Mutating a minibinder against a cyclic-phosphate processing Receiver domain-containing protein

Target sequence: MNYKLFLDDERHPAEDGWVVARSSKEAIEIVTQRGMPQELALDHDLGFKVWGISGFGQSTEYDTSRTFVRWLIDELDAGRLKLPADFKYSVHSQNPVGSRWLLLTMADIVFQFQPV

Starting binder: QAWLRVLLALETADAEVLRALRDEVRERFPDFEVDVSVPPGASEASHLKRPPYPGALVPVQVRIRRKEAAQ

Backbone model:
């Protein structure tokens, strides 16, 4: 079933028809359940997440789409996930270092795993 | 071989920024042709909603293709 995935902790896509994920964990859950999307739109910075410990002992972890992209690579390498034909992606991050990383890493994924 | 076309949303599309982006992509993918440009009509259209961002983001297209690809 073809679908489009928009990964961003705050923004909304300009058009209808996107599934929206608000964290790397949520994106992983969606792709695990539904397979690889036909189109993928990526932010880099996904905000702080609070882990397990309440009060002053709480740990915060800064979430980014790097976690999701590294997971994609592992799944593609293992053959548990495949890129669809004509897979497309875009990057909508204000973080110049993160934007470059997403562009280059996702391009490498496409060149390595895109079916003929 | 077909071009990979990627749309980015950047804060600026100054010539120096686009050249630096192109050079960085070429450095990472030395066996590939790389073109970086602002798509036609970009100043009038944004495909992304931008709250809460200040200012407009500029769409920039990066195209990447293996040098061995048929032309």
């Amino acid at each position: 079933m073809n679908y489009k995935l928009f990964l961003d902790d705050e923004r909304h896509p300009a058009e209808d028809g996107w599934v929206v994920a608000r964290s790397s964990k949520e994106a992983i859950e969606i792709v695990t359940q539904r397979g690889m999307p036909q189109e993928l739109a990526l932010d880099h910075d996904l905000g702080f997440k609070v882990w397990g410990i309440s009060g002053f002992g709480q740990s915060t972890e800064y979430d980014t789409s790097r976690t999701f992209v590294r997971w994609l690579i592992d799944e593609l390498d293992a053959g548990r996930l495949k890129l669809p034909a004509d897979f497309k992606y875009s990057v909508h991050s204000q973080n110049p270092v993160g934007s470059r990383w997403l562009l280059l890493t996702m391009a490498d994924i496409v060149f390595q795993f895109q079916p003929v | 071989q077909a071009w990979l076309r990627v749309l980015l949303a950047l804060e600026t599309a100054d010539a120096e920024v686009l050249r630096a982006l192109r050079d960085e992509v070429r450095e990472r993918f030395p066996d590939f042709e790389v073109d970086v440009s602002v798509p036609p009509g970009a100043s009038e259209a944004s495909h992304l909603k931008r709250p809460p961002y200040p200012g407009a983001l500029v769409p920039v297209q990066v195209r990447i293709r293996r040098k061995e690809a048929a032309q």

The binder's first strand paired with the target's strand at V91. Its helix and neighboring hydrophobic residues covered the target helix from R100 to F111, while a long loop reached toward target R11, A14 and Q94. All structures and outcomes here are model predictions, unverified by experiment. Mutated residues are always the binder's, and the residues they touch are the target's.

The first variant was L48→Y/V62→L. Loop residue L48 had grazed A14, and strand residue V62 had grazed L103. Predicted affinity was far lower than for the start. Y48 packed on R11 and L62 on L103, so closer contact did not explain the loss.

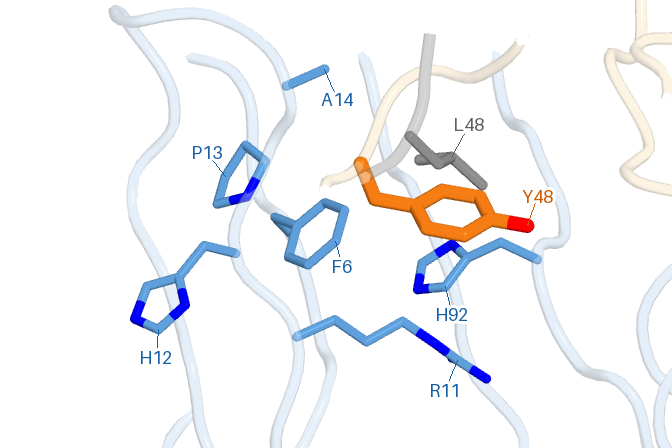
L48→Y near target R11, A14 and H92, with the old side chain gray, the new one orange and target residues blue. Dashes in these pictures mark polar contacts in a single prediction; the text goes by what most predictions agree on, which may be fewer bonds.

In A9→N/F32→T, A9 had formed a backbone hydrogen bond with V91 and leaned on H92, while F32 had rested on F111. The variant scored level with the start and was not kept. N9 added a backbone bond to S93, but T32 hardly reached F111, so a gain and a loss may have cancelled.

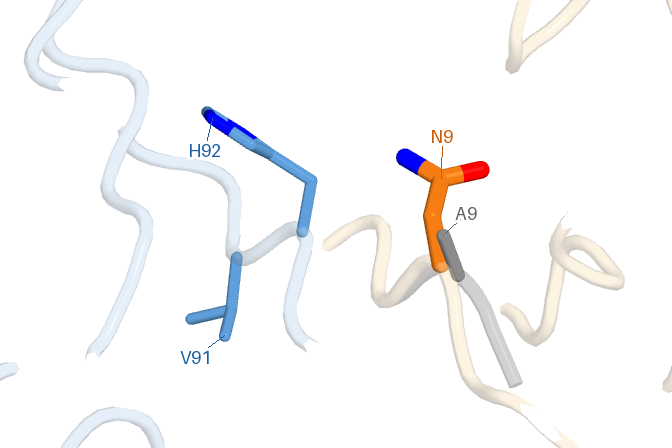
A9→N beside target V91 and H92.

H47→F changed a loop residue that only brushed A14. Predicted affinity was higher, and this became the running best. F47 packed on H92 and made a backbone bond with A14, while binder K49 gained one with H12. The more hydrophobic ring probably helped seat the loop against the target.

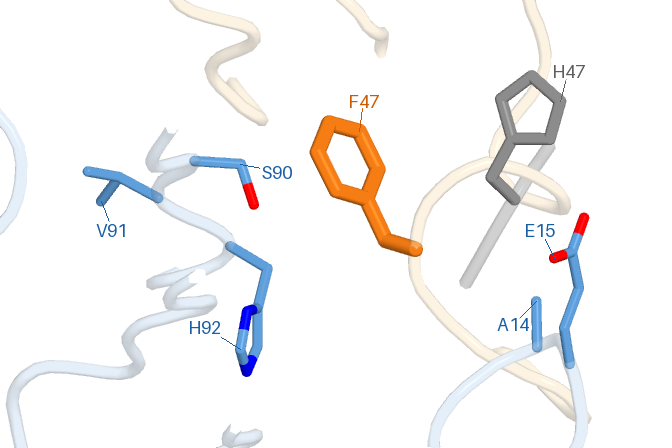
H47→F near target A14, V91 and H92.

F32→H/K49→I replaced the ring on F111 and the lysine against H12. It scored far below the running best. The model could not place the binder reliably, leaving no contacts to show which mutation mattered.

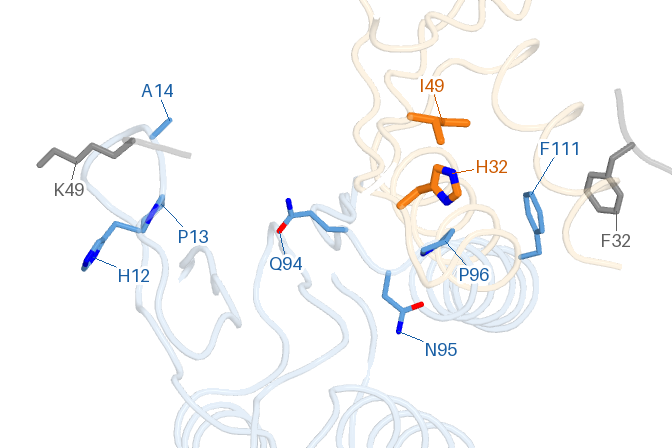
F32→H/K49→I laid onto the earlier pose, with target H12, A14 and F111.

Next came A45→S/L57→R, where A45 had skimmed A14 and L57 had lain against Q94. This was a poorer predicted binder. Both residues kept their partners, and the contacts offered no clear reason.

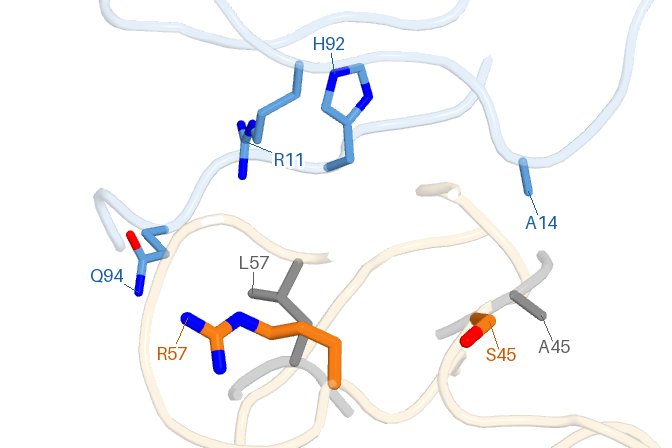
A45→S/L57→R near target A14, H92 and Q94.

L7→Q/E11→K/F47→T altered a strand residue bonded to V91, a loop residue grazing Q94, and the ring on H92. Predicted affinity was much lower. Q7 kept the backbone bond and K11 packed on Q94, but T47 lost its hold on H92 and its bond to A14. Binder R28 also lost its salt bridge to D108. Removing the ring plausibly contributed, though it was not isolated.

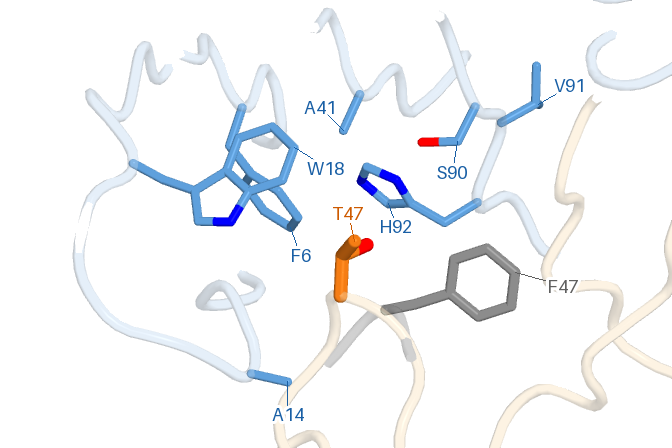
F47→T near target A14 and H92.

K49→L changed only the residue that packed on H12 and bonded to its backbone. It was expected to be a far weaker binder, and no reliable pose emerged. Leucine can make the same backbone bond, so the lysine side chain evidently mattered, perhaps by keeping this part of the loop compatible with water.

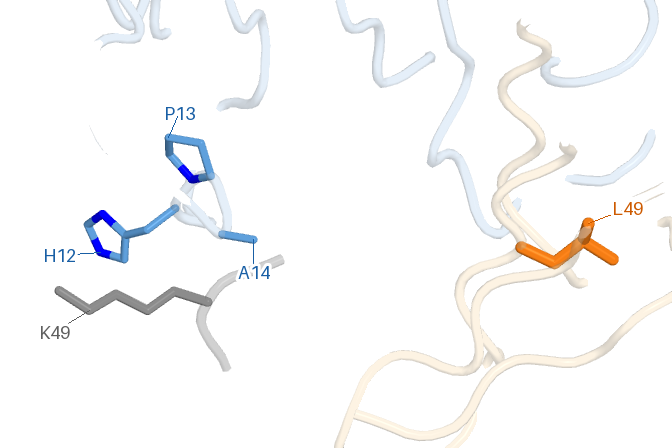
K49→L laid onto the earlier pose, beside target H12, P13 and A14.

In L48→I/K49→E/V62→I, the old residues had touched R11, H12 and L103, respectively. The variant scored below the running best. All those contacts survived and I48 added F6 and H92, leaving the decline unexplained. The pose did survive charge reversal at 49, suggesting that polarity mattered more there than positive charge.

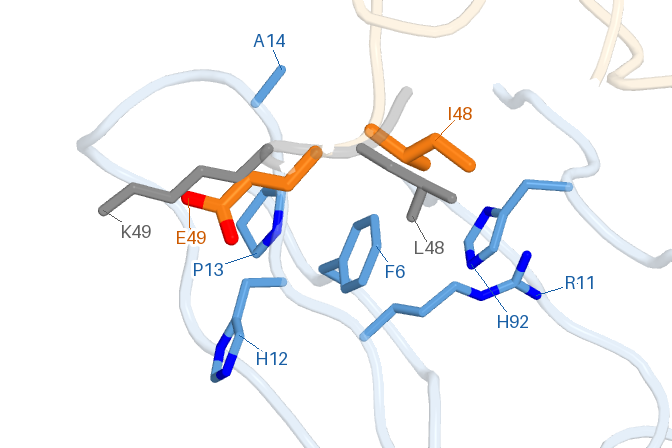
L48→I/K49→E near target F6, R11, H12 and H92.

L7→N/E24→Q/L48→N involved the strand bond to V91, the helix's salt bridge to R100 and the loop's packing on R11. Predicted affinity was far lower. N7 kept its bond, but Q24 offered R100 only a neutral hydrogen bond. N48 took over the backbone bond to H12 from K49, and F47 lost its bond to A14. Either the lost charge pair or the shifted loop could have been costly.

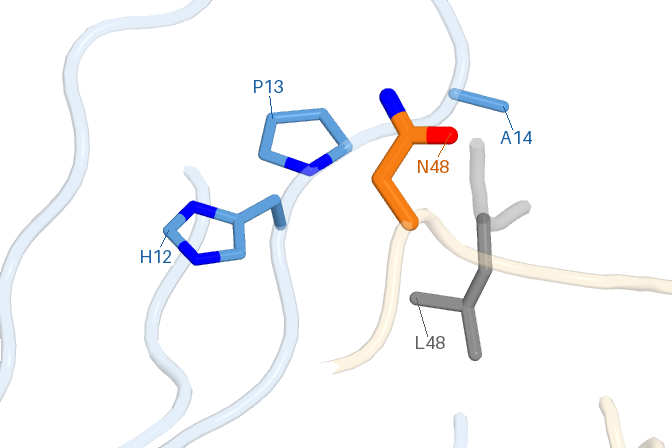
L48→N near target H12, P13 and A14, with the old binder laid onto the new pose.

Y53→P replaced a loop residue with no consistent target contact in the running best. The result was a poorer predicted binder. P53 had no consistent contact either, so the cause may have been proline's restriction of the loop backbone or the loss of the aromatic ring.

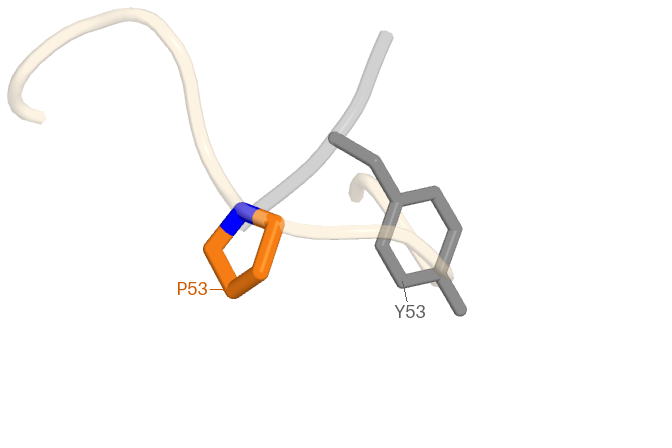
Y53→P, with no target residue close enough to draw.

In L4→V/E11→M/L57→T, L4 had nestled among Y89, A107, V110 and F111, while E11 and L57 had lain by Q94. It scored far below the running best and gave no dependable pose. A shorter valine might underfill that hydrophobic patch, but the other mutations could equally be responsible.

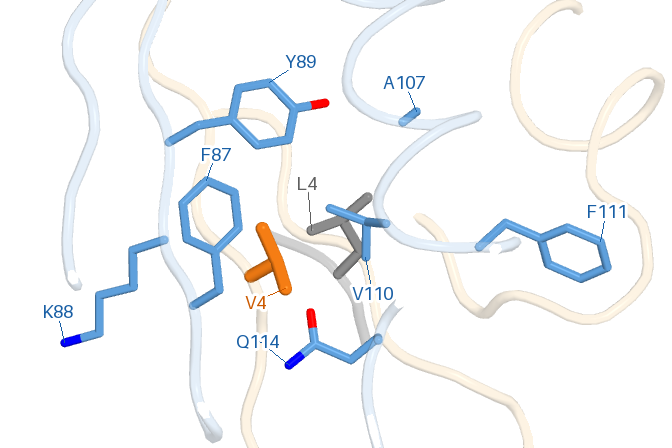
L4→V among target Y89, A107, V110 and F111.

L7→I/V17→T/Y53→P changed the residue bonded to V91 and two without stable contacts. Predicted affinity was lower. I7 kept the strand pairing and T17 brushed R100, while binder K49 let go of H12. Y53→P had already scored lower alone and may account for the decline.

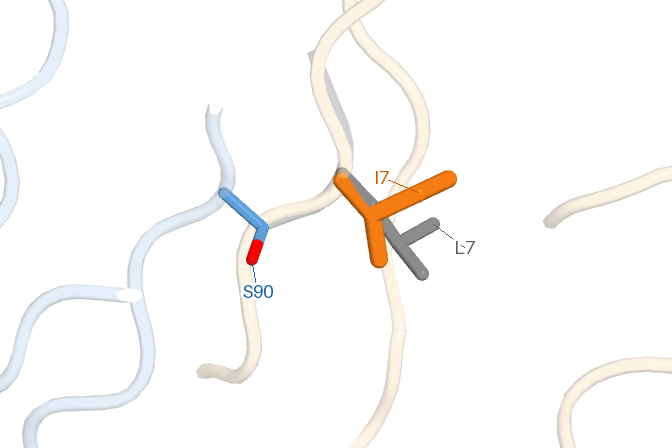
L7→I beside target S90.

L7→V/E11→K/F29→V altered the residues at V91 and Q94, along with a ring spanning L104, A107, D108 and F111. This was expected to be a much weaker binder. Its placement was uncertain. Valine could hardly cover the same helix surface as phenylalanine, making F29→V a plausible but unproven cause.

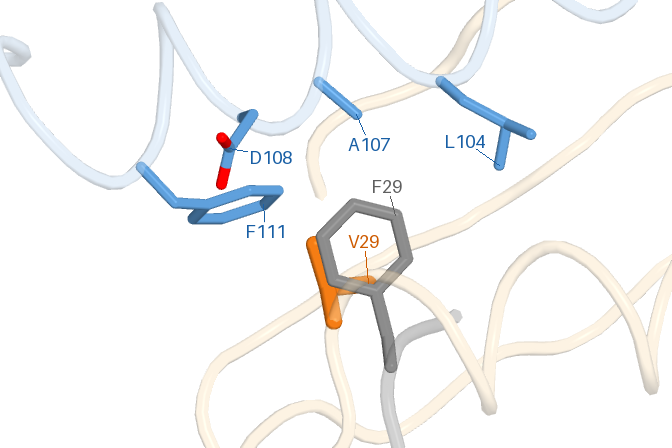
F29→V facing target L104, A107, D108 and F111.

R28→A shortened a helix residue that lay on L104 and formed a salt bridge with D108. It scored below the running best. A28 still touched L104, which points to the missing charge pair as the likely cost.

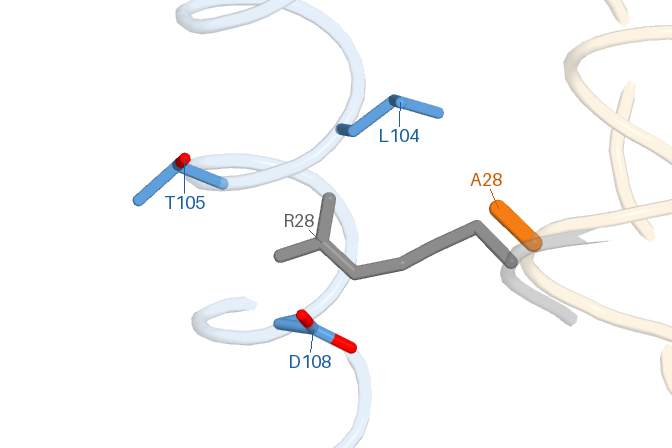
R28→A near target L104 and D108.

In E11→P/A20→E, E11 had grazed Q94 and helix residue A20 had no regular partner. Predicted affinity was higher, and the variant became the running best. P11 packed on Q94, E20 formed a salt bridge with R100, and binder A9 and G55 gained hydrogen bonds to S93 and Q94. Proline may have steadied the loop after the strand while glutamate complemented the arginine, but their effects were not separated.

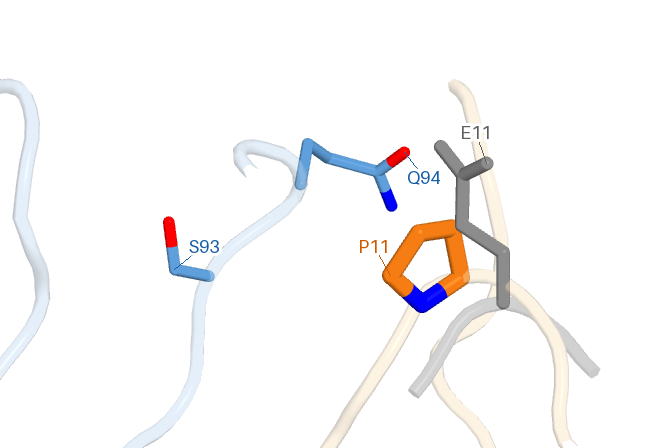
E11→P beside target S93 and Q94.

P54→L/I64→L/R66→V changed a loop residue just reaching Q94, a strand residue on F111 and another with no lasting contact. This was a better predicted binder and was carried forward. L54 packed on E10 and R11, joined there by binder R50 and P51, while binder V62 left L103. L64 stayed on F111 and V66 remained without a partner. A better-seated loop is a reasonable explanation, although no mutation was tested alone.

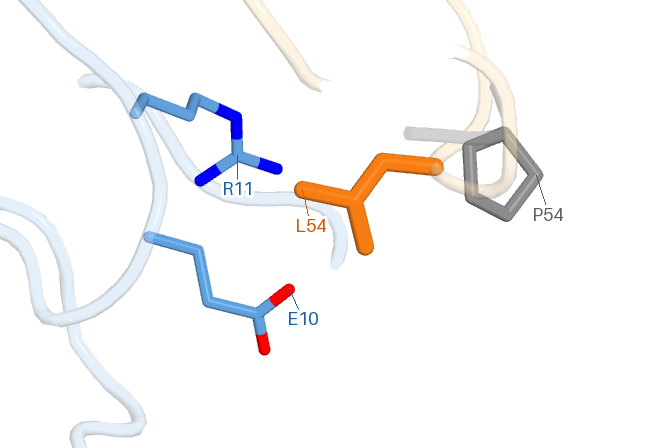
P54→L against target E10 and R11.

F47→L/K49→I replaced the residues whose backbones bonded to A14 and H12. Predicted affinity was far lower, with no trustworthy pose. This fitted the earlier results for hydrophobic residues at 49, though losing the ring at 47 may also have hurt.

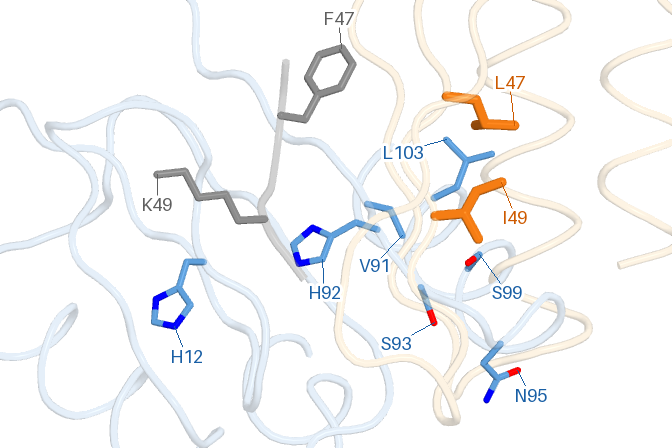
F47→L/K49→I laid onto the earlier pose, with target H12, V91 and H92.

The best design overall carried E11→P/A20→E/H47→F/P54→L/I64→L/R66→V. It was expected to be a much stronger binder than the start, and its interface was modelled with confidence.

Final binder: QAWLRVLLALPTADAEVLRELRDEVRERFPDFEVDVSVPPGASEASFLKRPPYLGALVPVQVRLRVKEAAQ

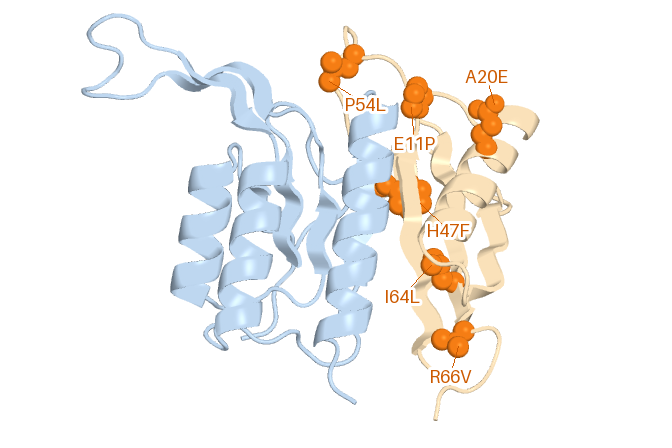
The final complex, with the target pale blue, the binder pale orange and side chains that differ from the start as orange spheres.

The predictions favor a binder that pairs its backbone with target V91 and S93, through positions 7 and 9, and covers the adjacent hydrophobic surface. Binder L4, V6, L8, V25, F29, F32 and L64 did that on target Y89, L103, L104, A107, V110 and F111. Along the target helix, they favor complementary charges, with arginine at binder 28 for D108 and, less certainly, glutamate at 24 for R100. Binder E20's salt bridge was not evident in the final model.

In the binder's loops, the predictions favor phenylalanine at 47 and lysine at 49, whose backbones bonded to target A14 and H12. Proline at 11 against Q94 and leucine at 54 against E10 and R11 were supported only in combinations. They argue against leucine or isoleucine at binder 49, proline at 53 and alanine at 28, and more tentatively against shrinking L4 or F29.